Researcher: The target is a mitochondrial import inner membrane translocase subunit from Eurotiomycetidae.

Target sequence: MDSQIDVGKLNEADRREVQQFVATEAQKAALQSNVHQLTDMCWKKCVTGKVSGGTLDRNEESCAQNCVDRWIDTSTAVLKHLDKLRGH

Starting minibinder: PSREEVIEEAKEEIRELLEEYVPDEEDREEIMKAVNIIFDPNSSEEEFIQAVKKLFFYAIKYPGAIDKILDILFEVNAYLNQ

This is the structural model for those sequences.
Amino acid sequence: MDSQIDVGKLNEADRREVQQFVATEAQKAALQSNVHQLTDMCWKKCVTGKVSGGTLDRNEESCAQNCVDRWIDTSTAVLKHLDKLRGH
Amino acid sequence: PSREEVIEEAKEEIRELLEEYVPDEEDREEIMKAVNIIFDPNSSEEEFIQAVKKLFFYAIKYPGAIDKILDILFEVNAYLNQ
Repeated sequence: MDSQIDVGKLNEADRREVQQFVATEAQKAALQSNVHQLTDMCWKKCVTGKVSGGTLDRNEESCAQNCVDRWIDTSTAVLKHLDKLRGH
Repeated sequence: PSREEVIEEAKEEIRELLEEYVPDEEDREEIMKAVNIIFDPNSSEEEFIQAVKKLFFYAIKYPGAIDKILDILFEVNAYLNQ
């Protein structure tokens, strides 16, 4: 039995459902990539490269918080996506 | 399942992740407060923005744990708003 899904063989409702799933997974992947860019950028900027076991010193914490604040202030896609969780 | 049931299940899953991956109790509480605000329809836009900033600060401090939490949040959003 062929386990592949051929969108062309699905009825209209099923085809729409598969297309919506693919679009949702692509948006999730794009949002996660944006968050990884943030964490990579802020880590490289703020953390001096020594492993601290999950502990940041006071200067690193301030740097990281400011870096996140700036990124969030200039980014709307992640905020708009997460805002939907509030039920609006 | 209802919206409320999906959210409570997600919060419980997040609590379990925090116990496993975030040893500092104060950090676990701060992260959970941010998650609660993100799900709260009565939170203000300012409270919501501050909660997201707090969560992403912790993504730098605990990258593995917060990645898992964000994966849960994005999945719940896709489920509830498809």

Modeller: All structures and binding outcomes here are computed predictions, with no affinity measurements behind them.

Researcher: What does F56L do, in the binder's third helix?

Modeller: It ranks worse than the starting design, which stays as the reference. The binder's Phe56 lies against a hydrophobic patch formed by the target's Val35, Leu38, Val68, Trp71, Ile72 and Val78. Leucine is also hydrophobic but may fit this patch less well. The variant has no reliable bound structure to check that against.

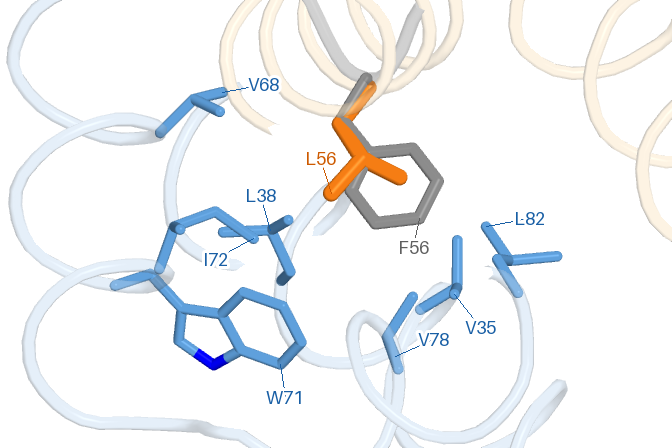
F56L, with the old side chain gray, the new one orange and target residues blue, including Val35, Leu38, Trp71 and Ile72. The close-ups each come from a single predicted structure, whose polar contacts are dashed; some don't hold up in repeat predictions, and the text doesn't count them.

Researcher: And F74V, in the fourth helix?

Modeller: That ranks far better and becomes the reference. The binder's Phe74 touches the target's Lys28, Leu31, Gln32, His81 and Leu82, whereas valine meets only Gln27 and Lys28. Binder Leu70 now reaches target Leu31, and binder Asp71 reaches target Lys28, although hydrogen bonds to target His81 and Arg86 disappear. Removing the bulky ring may let its neighbors settle against the target.

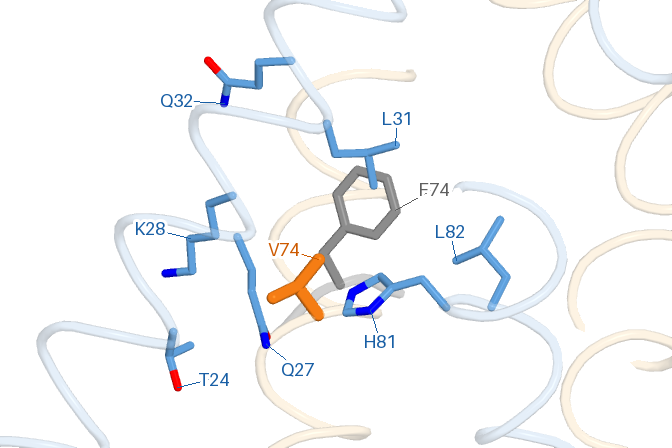
F74V beside target Gln27, Lys28, Leu31, Gln32, His81 and Leu82.

Researcher: How does A59E/N81G compare?

Modeller: It ranks far worse. In the reference, the binder's Ala59, on the third helix, grazes target Val35 and Thr39, while its Asn81, on the fourth, hydrogen-bonds to the backbone of target Lys84. Glutamate could force a charge into a tight space, and glycine removes a side chain and tends to loosen helices. The variant cannot be placed with confidence, and either swap could be responsible.

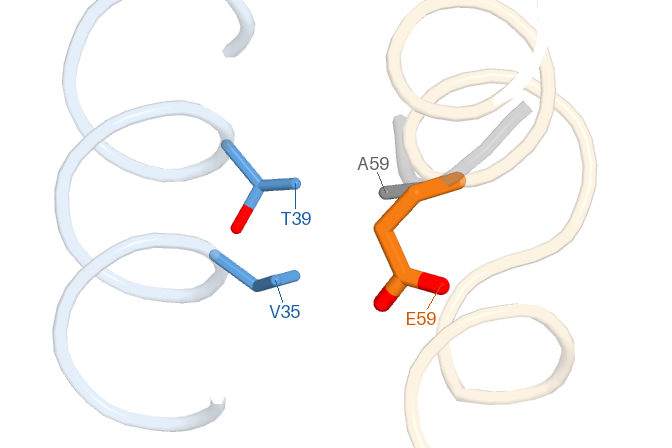
A59E beside target Val35 and Thr39.

Researcher: What about I38R/V74L?

Modeller: The pair is predicted to diminish binding sharply. The binder's Ile38, on the second helix, rests on target Leu85, a nonpolar partner poorly suited to charged arginine. Leucine at binder position 74 adds bulk back near target Gln27 and Lys28. Both are plausible costs, but no dependable bound arrangement emerges, and their effects cannot be separated.

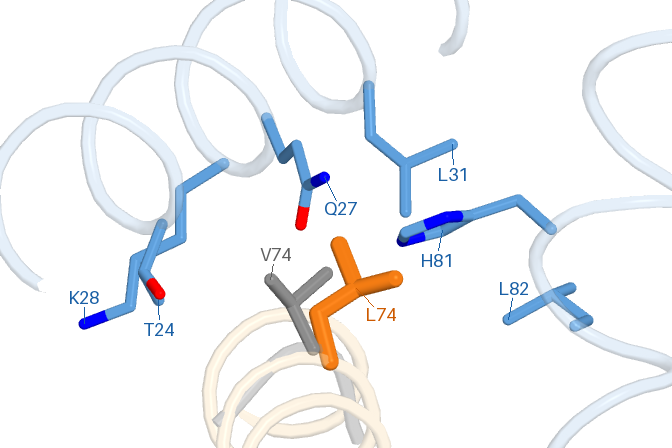
V74L, with the variant laid onto the earlier design's pose, near target Gln27, Lys28 and Leu31.

Researcher: What happens with F57Q/K61W, both in the third helix?

Modeller: This variant ranks far worse. The binder's Phe57 covers target Glu61, Ala64 and Gln65; glutamine instead touches Gln65 and Val68 and hydrogen-bonds to Asp69. Tryptophan lies against target Leu56 and Glu61, where the lysine only brushes Glu61. Meanwhile, binder Phe56 loses target Trp71 and Leu82, and binder Ile60 loses target Cys42. The new contacts apparently fail to repay the lost hydrophobic packing.

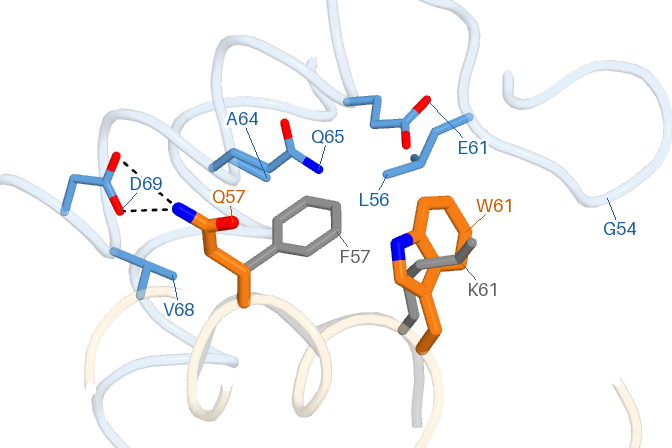
F57Q/K61W among target Leu56, Glu61, Ala64, Gln65, Val68 and Asp69.

Researcher: And F48E, earlier in that helix?

Modeller: It ranks worse. The binder's Phe48 spans target Leu82, Asp83 and Arg86, while glutamate keeps only Arg86, with which it forms a salt bridge. The binder's Arg3, Ile38 and Phe39 all lose their hold on target Leu85. An ion pair, even with a new hydrogen bond from binder Asn77 to the backbone of target Lys84, seems too little compensation.

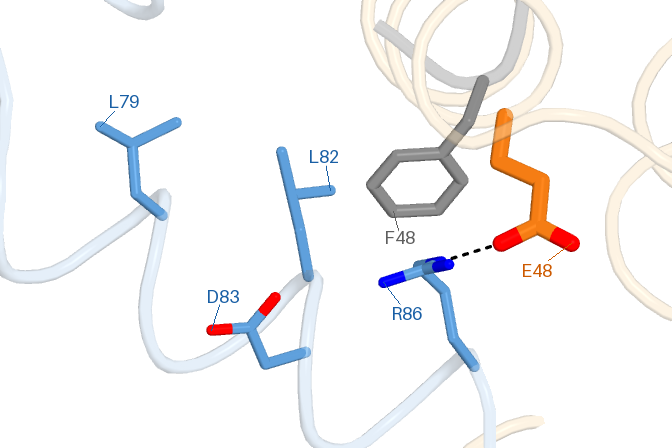
F48E near target Leu79, Leu82, Asp83 and Arg86.

Researcher: How does F48K/I60L fare?

Modeller: It is predicted to diminish binding. Lysine keeps only the contact with target Arg86, and the same contacts with target Leu85 vanish. Farther along the third helix, binder Ile60 nestles among target Thr39, Cys42, Trp43, Ala64 and Val68, but leucine, branched differently, misses Trp43 and Val68. Binder Glu45 also comes near the like charge of target Asp83. Neither swap can be blamed alone.

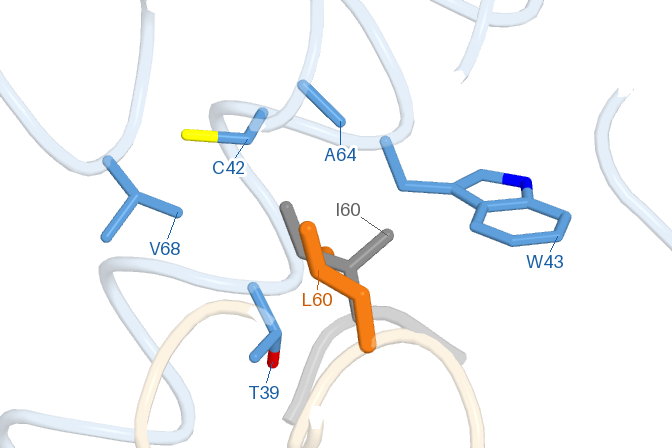
I60L among target Thr39, Cys42, Trp43, Ala64 and Val68.

Researcher: What comes of I38V/F57L?

Modeller: It ranks far worse. Valine at binder position 38 still touches target Leu85, and leucine at 57 keeps target Ala64 and Gln65 while losing Glu61. Binder Phe56 also parts from target Leu82, and binder Ile60 from target Val68. Trimming both side chains may loosen the fit, though these modest changes do not fully explain so large a drop.

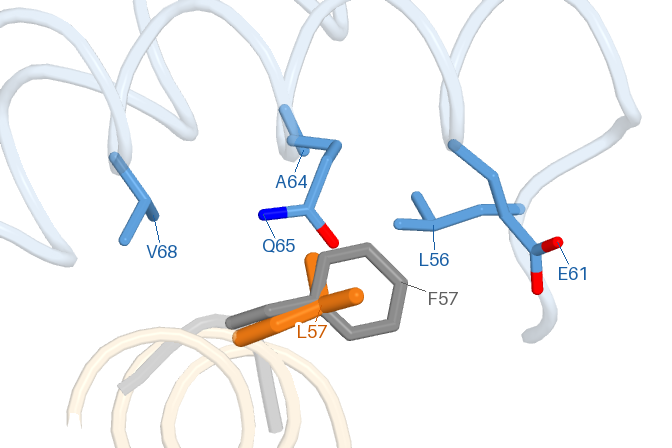
F57L beside target Glu61, Ala64 and Gln65.

Researcher: And I37V/F48K?

Modeller: This ranks better, and both swaps enter the reference. The binder's Ile37, on the second helix, only skims target Arg86, and valine makes no lasting contact. Binder Lys48 gives up the ring's contacts with target Leu82 and Asp83, but lies along Arg86 and hydrogen-bonds to the backbone of Leu85. Binder Glu45 gains a salt bridge to target Arg86 and a hydrogen bond to His88, while binder Arg3 and Ser43 lose hydrogen bonds. The new polar network may explain the gain, but F48K also appears in a losing pair, so it cannot take sole credit.

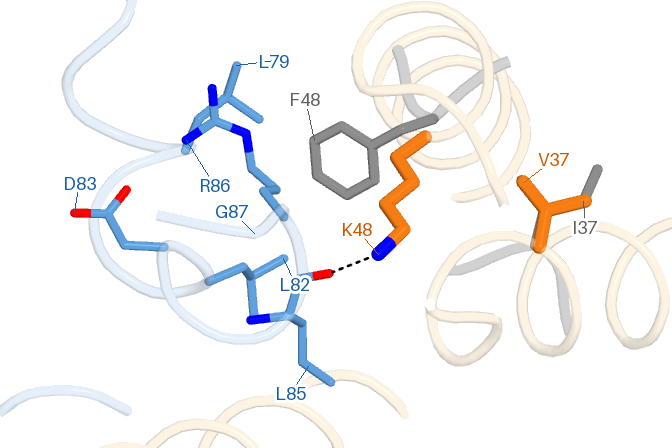
I37V/F48K near target Leu82, Asp83, Leu85 and Arg86.

Researcher: What does F39L do, in the second helix?

Modeller: The ranking is essentially unchanged, and the reference keeps Phe39. Either side chain rests on target Leu85, suggesting that this contact needs no aromatic ring.

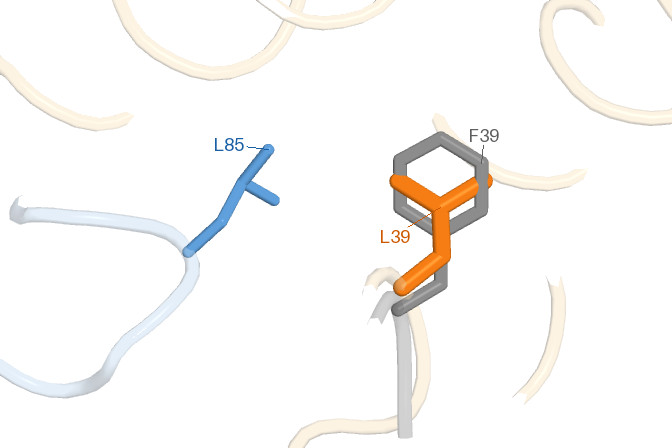
F39L beside target Leu85.

Researcher: How about D71E/L80F, in the fourth helix?

Modeller: Together they rank worse. Like the binder's Asp71, glutamate touches target Lys28 and hydrogen-bonds to Gln32. It also presses against Gln32, a contact that binder Asp67 loses. Phenylalanine at binder position 80 meets target Lys84 and Leu85, just as leucine does. With new contacts to target Leu79 and Asp83 appearing elsewhere, the interface offers no clear reason for the decline.

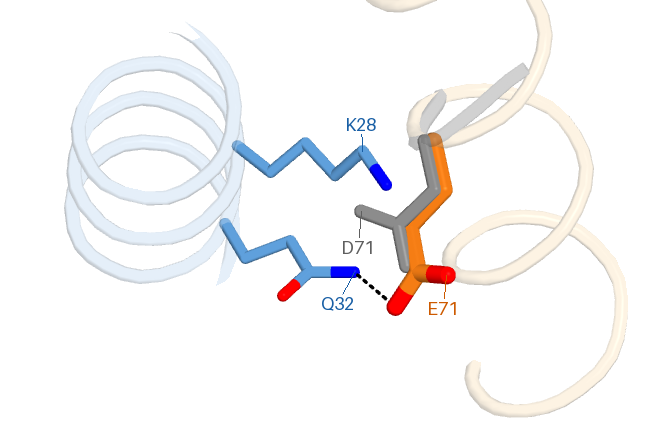
D71E beside target Lys28 and Gln32.

Researcher: What about E26G/F56I?

Modeller: That pair is predicted to boost binding and becomes the reference. Binder position 26, in the second helix, has no persistent target contact before or after. At position 56, isoleucine keeps target Val35, Leu38 and Val78 and trades Ile72 for Val68. Binder Ile49 gains target Leu79, and binder Asn77 hydrogen-bonds to target Asp83. Isoleucine's compact shape, branched next to the backbone, may suit the patch, though E26G could contribute.

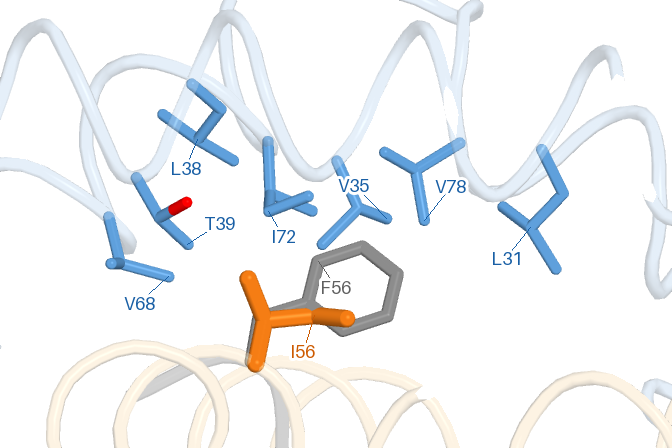
F56I among target Val35, Leu38, Val68, Ile72 and Val78.

Researcher: And F39L/I56F?

Modeller: It ranks far worse. Binder position 39 still touches target Leu85. The restored ring at 56 trades target Val68 back for Ile72, and the contacts just gained by binder Ile49 and Asn77 disappear. Since F39L alone is neutral in the earlier reference, losing isoleucine is the likelier cause.

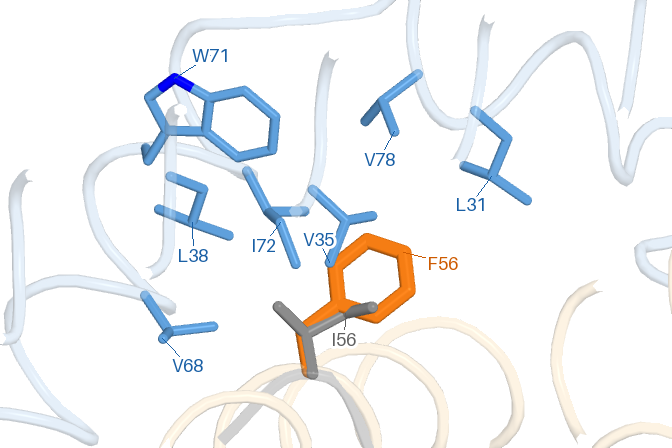
I56F among target Val35, Leu38, Val68, Ile72 and Val78.

Researcher: How does D71H compare?

Modeller: It is predicted to diminish binding greatly. The binder's Asp71 sits against target Lys28 and hydrogen-bonds to Gln32. Histidine replaces a negative charge beside that lysine with a bulkier, mostly neutral ring. That could explain the loss, but the variant's placement is too uncertain to describe its contacts.

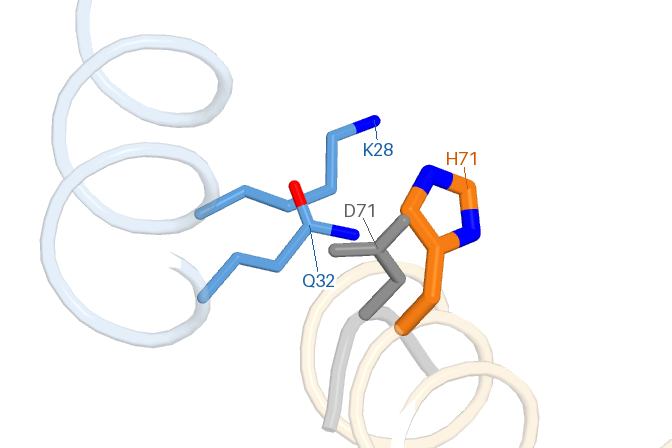
D71H beside target Lys28 and Gln32.

Researcher: What happens with I56L/D71E?

Modeller: The variant ranks far worse. Leucine keeps all of isoleucine's target partners and adds Ile72, so touching more residues is no guarantee of improvement. Binder Glu71 stays against target Lys28 but lacks the hydrogen bond to Gln32, and binder Asp67 loses contacts with target Gln32 and His36. The pair may disturb how the fourth helix sits.

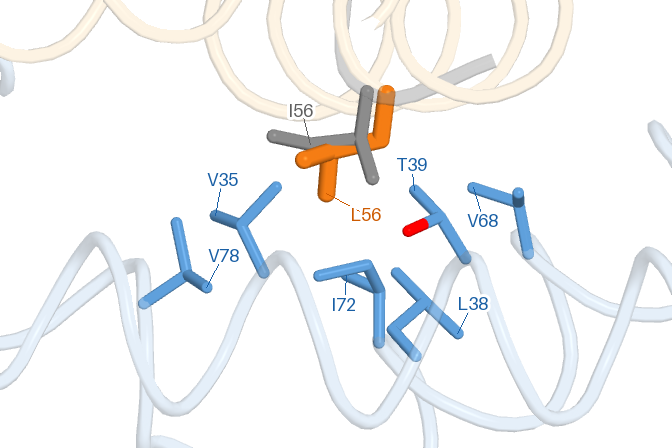
I56L among target Val35, Leu38, Val68, Ile72 and Val78.

Researcher: And A59N?

Modeller: It ranks far worse. Where the binder's alanine just brushes target Val35 and Thr39, asparagine hydrogen-bonds to Thr39. Some packing appears elsewhere, but binder Glu45 loses its salt bridge to target Arg86, and binder Lys53 its backbone hydrogen bond to target Gln65. A larger polar group here may shift the whole helix, which would also fit the result for A59E/N81G.

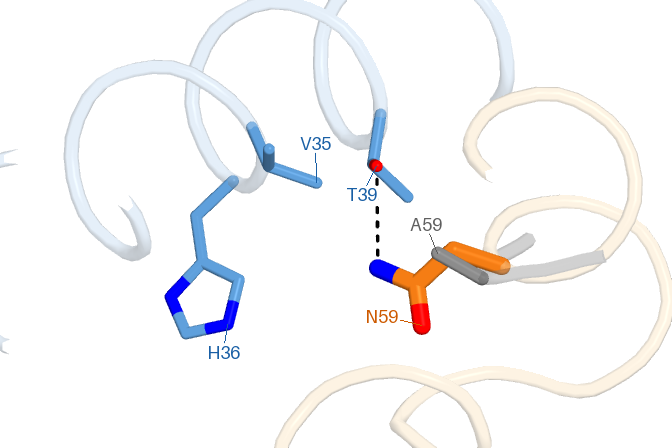
A59N beside target Val35, His36 and Thr39.

Researcher: What does D71E do alone?

Modeller: It ranks about level with the reference, which keeps Asp71. Glutamate preserves the charge, the contact with target Lys28 and the hydrogen bond to Gln32, and takes over binder Asp67's packing against that glutamine. This points to I56L, alone or in combination, as the problem in I56L/D71E. It also casts suspicion on L80F in the earlier pair, though that reference differs.

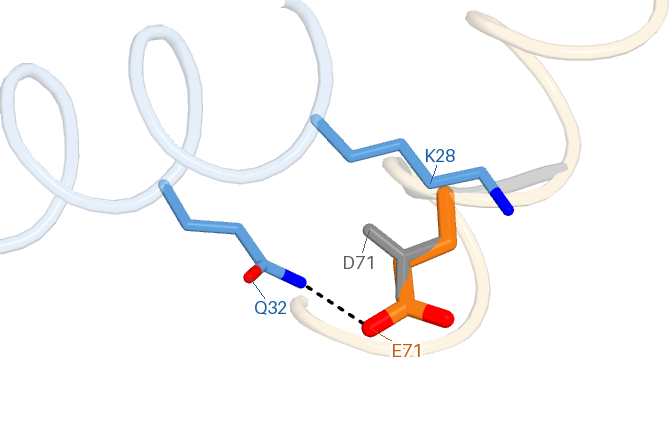
D71E next to target Lys28 and Gln32.

Researcher: Which design is best overall?

Modeller: The one carrying E26G/I37V/F48K/F56I/F74V. It ranks far better than the start, and its interface is predicted with confidence.

Its sequence: PSREEVIEEAKEEIRELLEEYVPDEGDREEIMKAVNVIFDPNSSEEEKIQAVKKLIFYAIKYPGAIDKILDILVEVNAYLNQ

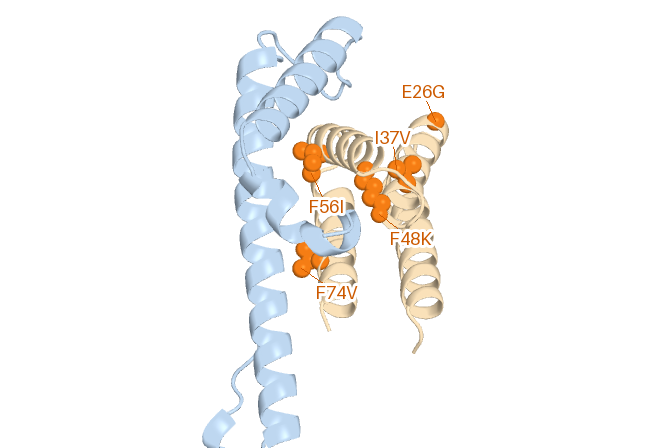
The whole final complex, with the target pale blue, the binder pale orange and side chains that differ from the start as orange spheres.

Researcher: So what does this target want from a binder?

Modeller: The predictions favor a closely shaped hydrophobic face on the binder's third helix: isoleucine at 56 against target Val35, Leu38, Val68 and Val78, phenylalanine at 57 over target Ala64 and Gln65, isoleucine at 60 against target Thr39 and Trp43, and a small alanine at 59. On the fourth helix, they favor compact valine at 74, the clearest single gain, and an acidic side chain at 71 beside target Lys28 and Gln32.

Near the target's C-terminus, they favor nonpolar binder residues at 38 and 39 against target Leu85. Binder Glu45, Lys48 and Asn77 supply polar contacts around it, with Lys48 supported only alongside Val37.

They argue against bulk at binder position 74, larger polar residues at 59, histidine at 71, glutamate at 48 and leucine at 56. Replacing binder Ile38, Phe57, Ile60 or Leu80 also looks risky, although that evidence comes only from paired swaps.